Nanobody variants against an Imm33 domain protein

The target was an immunity protein Imm33 domain-containing protein from Bacteroidota.

Target sequence: MSKKDFVNNLNTAVFTTKYILNKNSPILYVYHYEEDGAWEFSGMETDINEDDYRVLSLEEIINIDSSVLKIISMEMGYYAKRESREAEWIINKILY

Starting nanobody, numbered sequentially: QLQLVESGGGLVQAGGSMRLSCAASGSISGYVMGWHRQAPGKQRELVAAILNSVTFYDDSVKGRFTISRDNTKNTVYLQMNSLKVEDTAVYYCARLNVGGSISGDYWGQGTQVTVSS

Predicted starting complex, target first:
């Protein structure tokens, strides 16, 4: 991957759920995995079936909820969580 | 190498207005651009961000600040209205790194905004 591709990663595929797409839940959890750099965006649901996952671009997620721009530079190996869409993000390292 | 240069800062009375400009030496189209600020003894914090037409504002500035961009000039603006003493800080323009790559964010040198009572 060129240095340019890493800097402008808005076209990257990210994981989310149908509940985020259908606006059944706000985005409350954001994971940026160290293993592969994957992003995962999820909401209130605690058990997500394999069929409930969706793949979007990171730019499409930002269009759905611009408040993720506050954490867009979050490093790999970290996650962000919040109590509601209006609450502040709390960022912690992912414990394997 | 992208360079970002802020201008427009200075001294202003509380309740006043000020517009900051950020000129980029290269294309900013398709990138997340942001304004951050750092008050003395505090961490740098995101104030506003823009991607194309999508914008984000920190709660402390909503309704008072407006981020915008001019693609033909590779320039990002921050219009600041109803300024408060607590808005006093060095304001930085940034092209934000998405995905945490080693190349990091690009930052300007900053412009001081001082709001007097």
């Amino acid at each position: 991957m060129s240095k340019k591709d890493f800097v402008n990663n808005l076209n990257t595929a990210v994981f989310t759920t149908k509940y985020i797409l259908n606006k059944n839940s706000p985005i409350l959890y954001v994971y940026h995995y160290e293993e592969d750099g994957a992003w995962e965006f999820s909401g209130m649901e605690t058990d997500i079936n394999e069929d409930d996952y969706r793949v979007l671009s990171l730019e499409e997620i930002i269009n759905i909820d611009s408040s993720v721009l506050k954490i867009i530079s979050m490093e790999m190996g970290y996650y962000a969580k919040r109590e509601s869409r209006e609450a502040e993000w709390i960022i912690n390292k992912i414990l394997y | 190498q992208l360079q970002l240069v802020e201008s427009g800062g200075g001294l202003v009375q509380a309740g006043g207005s000020m517009r900051l400009s950020c000129a980029a030496s290269g294309s900013i189209s398709g990138y997340v651009m942001g304004w951050h600020r750092q008050a003395p003894g505090k961490q740098r914090e995101l104030v506003a961000a823009i991607l194309n037409s999508v914008t984000f504002y920190d709660d402390s500035v909503k309704g008072r600040f407006t981020i915008s961009r001019d693609n033909t000039k590779n320039t990002v603006y921050l219009q600041m209205n109803s300024l408060k003493v607590e808005d006093t800080a060095v304001y930085y323009c940034a092209r934000l790194n998405v995905g945490g790559s080693i190349s990091g964010d690009y930052w300007g040198q900053g412009t001081q905004v001082t709001v007097s009572s």

All structures and outcomes below were computed from a model, so they are plausible predictions that no experiment has checked.

The first mutant, Y31F in CDR1, left predicted affinity about the same. Either ring rested against the target's V7, suggesting that the tyrosine hydroxyl added little. A backbone hydrogen bond from binder N97 to target S73 disappeared without evident cost. The starting nanobody remained the template, the best design so far and the basis for the next mutant.

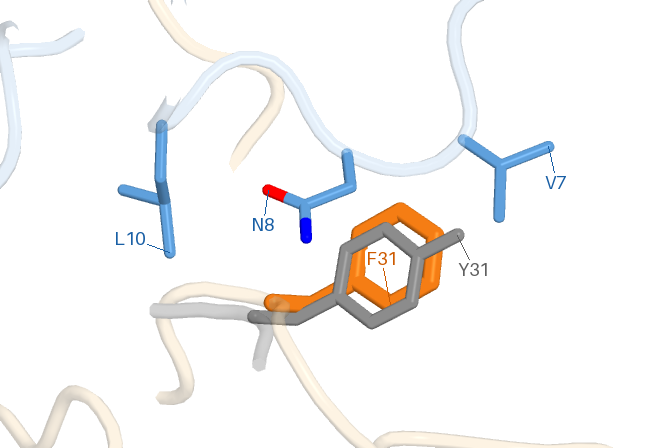
Y31F beside target V7, N8 and L10, with the old side chain in gray, the new one in orange and target residues in blue. Throughout, dashed lines are the polar contacts of just the one model drawn; a bond that most other predictions lack is treated as absent in the text.

With D58Q+N97L, in CDR2 and CDR3, predicted affinity fell. Binder D58 had formed a salt bridge with target K70, though it also lay near the negative charge of target E88, and binder N97 had made the backbone bond to S73. The mutant could not be placed reliably on the target, so its contacts were unknown, and neither substitution could be blamed alone.

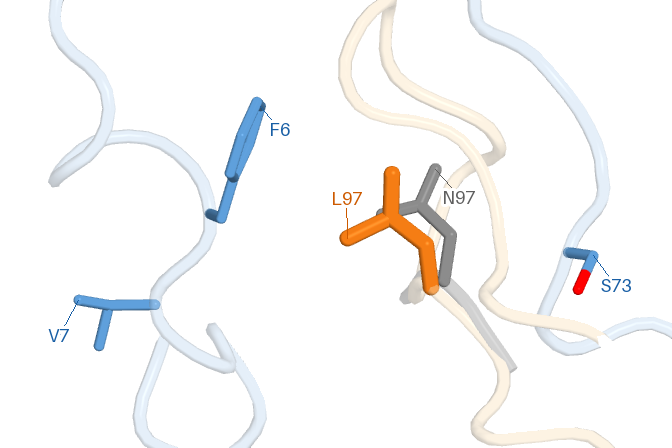
N97L with target F6, V7 and S73.

G99H in CDR3 lowered predicted affinity. The glycine had only grazed the target's H32, W39, I72 and M76. There may have been too little room for a histidine ring, but the model gave no dependable arrangement in which to check this.

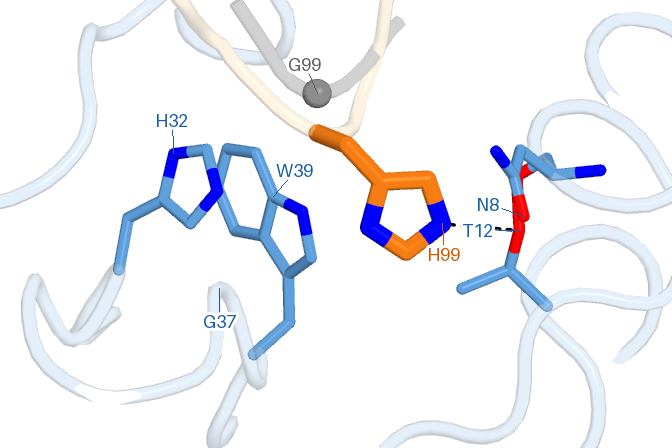
G99H with target N8, T12, H32, G37 and W39.

N52K in CDR2 made little difference to predicted affinity. Asparagine had hydrogen-bonded to the target's E59, while lysine lay against the same glutamate and formed a salt bridge. One polar contact apparently did about as well as the other, and the template kept N52.

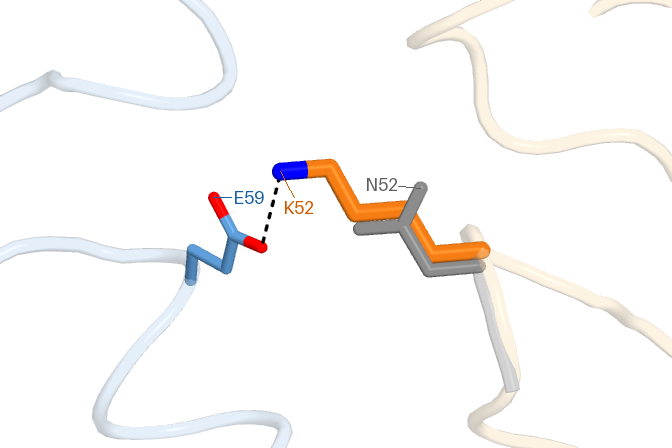
N52K with target E59.

For F56D, also in CDR2, predicted affinity was far higher. Phenylalanine had lain against the target's S66, S67, L69 and K70. Aspartate still touched S66, L69 and K70, and added a hydrogen bond to S66 and a salt bridge to K70. This helical patch of serines and lysine probably suited a carboxylate better than a nonpolar ring.

The surroundings of target K70 changed too: it lost its salt bridge to binder D58, gained a hydrogen bond to the backbone of binder Y57, and came near the like charge of binder K62. This mutant became the template.

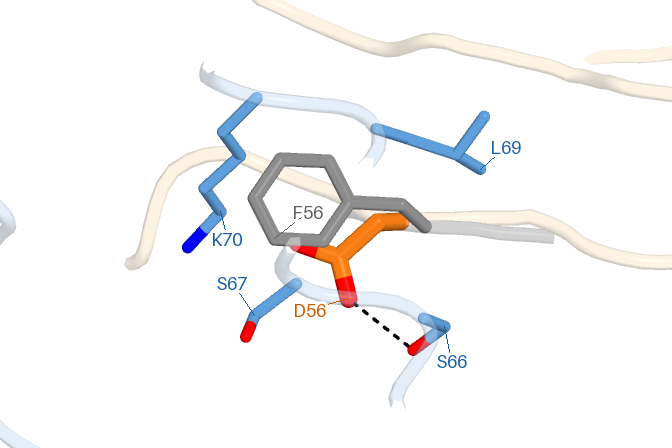
F56D with target S66, S67, L69 and K70.

When G99Y was tried, the modelled interface deteriorated. In the new template, G99 made a backbone-to-backbone hydrogen bond with target I72. Tyrosine instead leaned on the target's E75 and Y78, and the nanobody shifted. Binder Y31, N97 and V98 lost their respective contacts with target N8, S73 and L10, so the ring seemed to find room at its neighbours' expense.

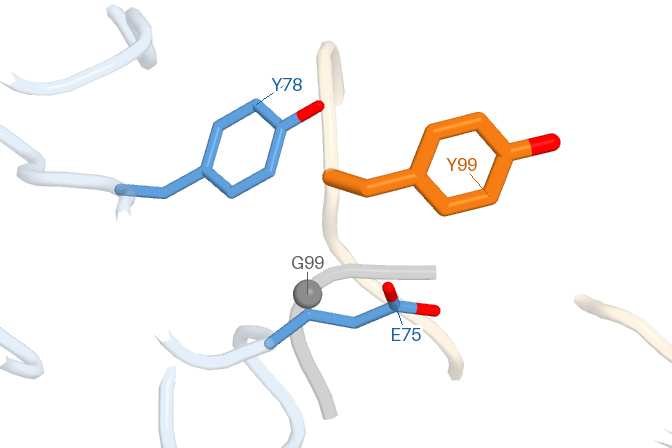
G99Y with target E75 and Y78, the old binder overlaid on the new pose.

Predicted affinity was lower with G99F. This ring settled against the target's F6 and T12, but the nanobody again moved, giving up the I72 backbone bond and the same neighbouring contacts. A new contact between binder V98 and target N9 evidently did not compensate, and glycine stayed.

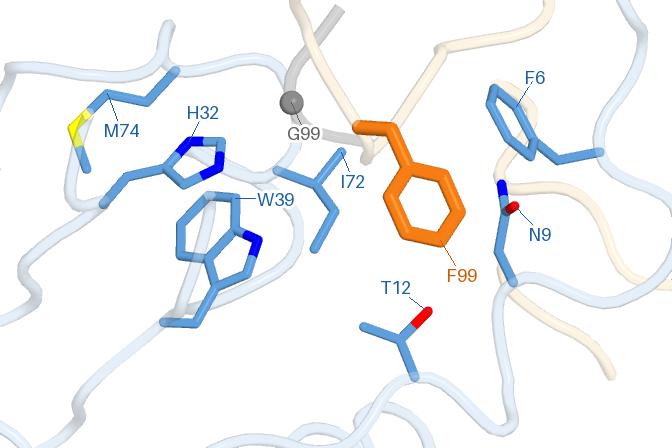
G99F with target F6, N9, T12, H32, W39, I72 and M74.

D105N in CDR3 raised predicted affinity. Aspartate had hydrogen-bonded to target S73, which the neutral asparagine hardly reached, so the local contact did not explain the gain. The benefit may have been indirect: binder Y31 and R95 now met target F6, and binder N97 bonded to the backbone of target V7, although binder V98 drew away from target W39 and L58. The substitution joined F56D in the template.

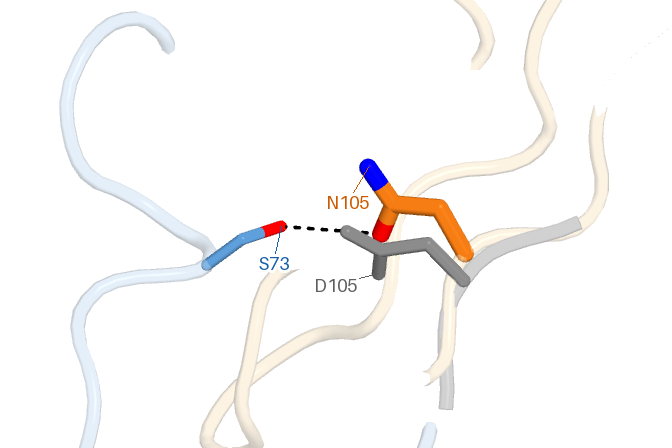
D105N with target S73.

Next came N97S+S103E, both in CDR3, and the modelled interface improved. Binder N97 had touched target F6 and bonded to the backbone of target D5 and V7. Serine gave these up, kept the backbone bond to target S73 and added another hydrogen bond to it, perhaps because its short hydroxyl side chain fitted well there. Binder G30 lost a backbone bond to target N8, and binder Y31 and R95 left F6. Position 103 made no lasting contact as serine or glutamate, but neither substitution was tested alone, so the credit could not be divided. Both were carried forward.

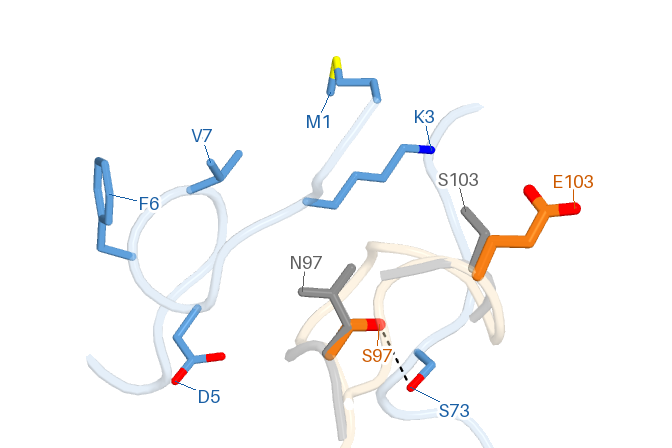
N97S+S103E with target M1, K3, D5, F6, V7 and S73.

With V98Y in CDR3, predicted affinity fell sharply. Valine had nestled against the target's N8, L10 and I72, whereas tyrosine kept I72 and otherwise met N9 and L58. Binder V32, D56 and S101 also lost their respective contacts with target L10, S67 and E75. The ring was probably too large to sit in this partly hydrophobic spot without disturbing the wider fit.

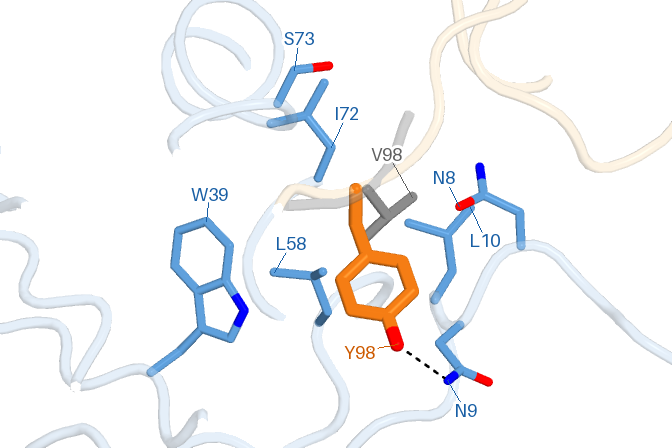
V98Y with target N8, N9, L10, W39, L58, I72 and S73.

The CDR2 substitution I50W gave lower predicted affinity. Isoleucine and tryptophan both merely brushed target L69, so the extra bulk brought no closer contact. Binder L51 and V98 picked up target E59 and N9 respectively, while binder S101 lost target E75. These small rearrangements did not clearly account for the decline.

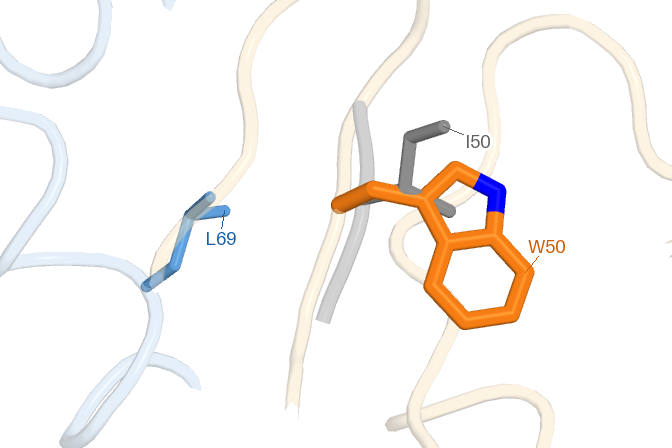
I50W with target L69.

Predicted affinity held steady with V98I+I102P in CDR3. Isoleucine at 98 kept valine's contacts with target N8, L10 and I72 and added N9, consistent with a site that accepts branched aliphatic side chains. Position 102 had no persistent contact before or after, and binder S101 again lost target E75. The pair was not adopted.

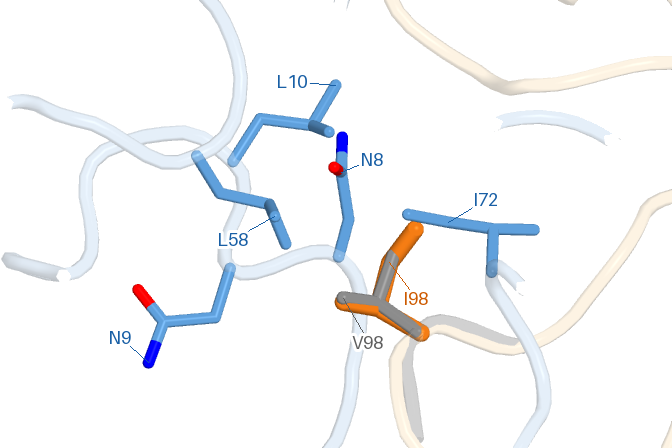
V98I with target N8, N9, L10, L58 and I72.

G99L made predicted affinity far lower. The backbone bond to target I72 vanished, and leucine offered only a glancing contact with target M76 in return. Among other shifts, binder V98 moved from target L10 toward N9 and L58, and binder D56 and S101 lost target S67 and E75. Every replacement tried at 99 was bulky and fared worse, suggesting that the loop needed glycine's small size or backbone flexibility.

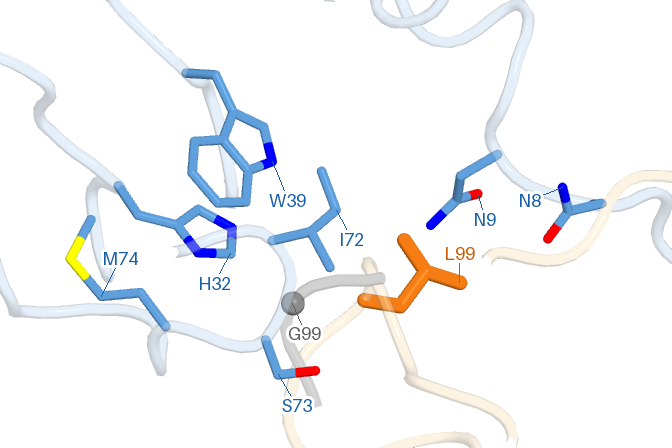
G99L with target N8, N9, H32, W39, I72, S73 and M74.

After A49Y in CDR2, the modelled interface deteriorated badly. Alanine's methyl group had sat against target L69, and tyrosine reached both L69 and K70. Some contacts appeared elsewhere, including a bond from binder D56 to the backbone of target S67 in place of their packing. However, binder L96 parted from target I72, and binder S101 from target E75. The ring may have acted as a wedge where the surfaces already fitted closely.

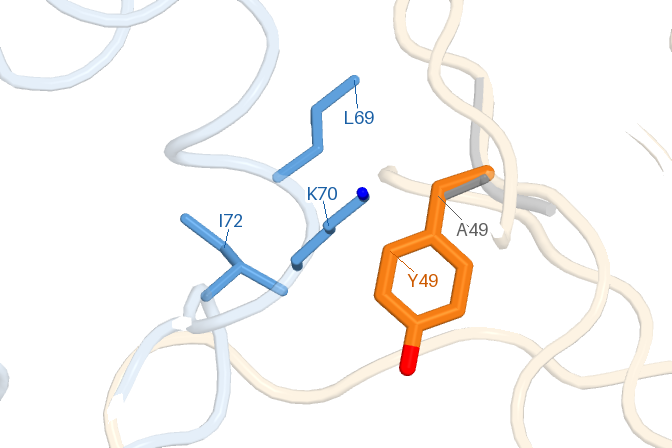
A49Y with target L69, K70 and I72.

Y31R in CDR1 left predicted affinity essentially unchanged. In this template the tyrosine no longer touched the target consistently, and neither did arginine, which probably explained why the added charge mattered so little. Tyrosine was retained.

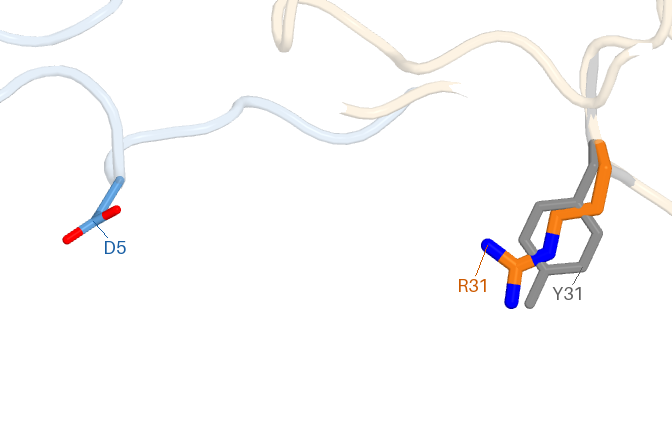
Y31R with target D5.

With D56Y+S97W, predicted affinity fell steeply. The pair removed the aspartate that bonded to target S66 and K70 and the serine that bonded to target S73. Large aromatic rings plausibly suited these polar sites poorly, but the model found no trustworthy placement for the mutant, and the two effects could not be separated.

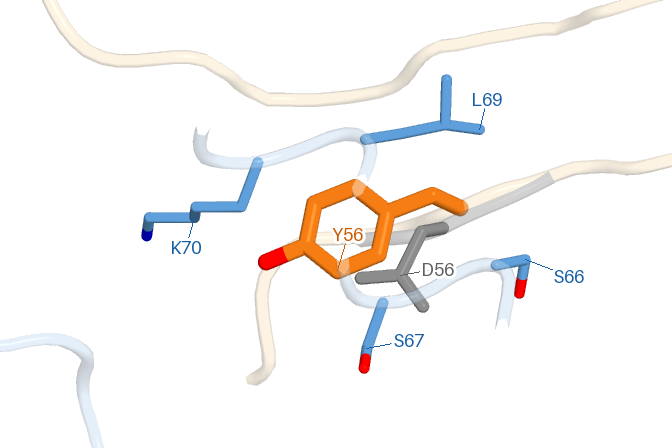
D56Y with target S66, S67, L69 and K70.

The best design overall was F56D+N97S+S103E+D105N, with a confidently modelled interface and far higher predicted affinity than the starting nanobody.

Final sequence: QLQLVESGGGLVQAGGSMRLSCAASGSISGYVMGWHRQAPGKQRELVAAILNSVTDYDDSVKGRFTISRDNTKNTVYLQMNSLKVEDTAVYYCARLSVGGSIEGNYWGQGTQVTVSS

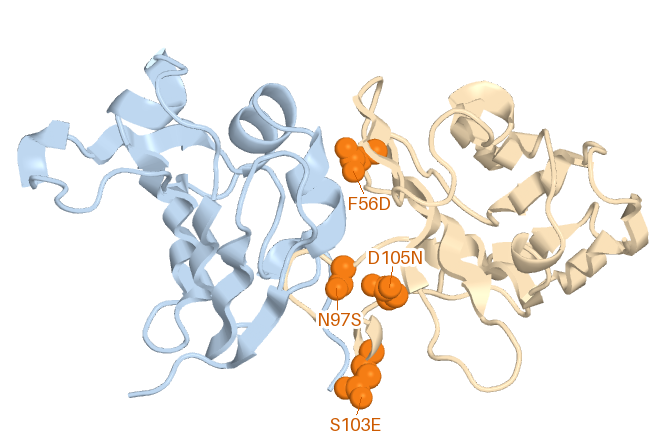
The whole final complex, with the target in pale blue, the binder in pale orange and side chains that differ from the start as orange spheres.

Against this target, the predictions favored a binder whose CDR2 met the helical stretch from E59 to K70 with well-placed polar groups. The clearest preference was for aspartate at binder position 56, pairing with target S66 and K70. Around it, a small alanine at 49 fitted against target L69, leucine at 51 covered target L10 and I62, and either asparagine or lysine at 52 served target E59.

In CDR3, the predictions favored a compact hydrophobic residue at 98 against target L10 and I72, glycine at 99 for the backbone bond to I72, and asparagine over aspartate at 105. Serine at 97, bonding to target S73, was favored in combination with glutamate at 103. Position 31 tolerated both replacements tried. The main thing to avoid was added bulk at binder positions 49, 50 and 99, or an aromatic ring at 98, all of which lowered predicted affinity even where new contacts formed.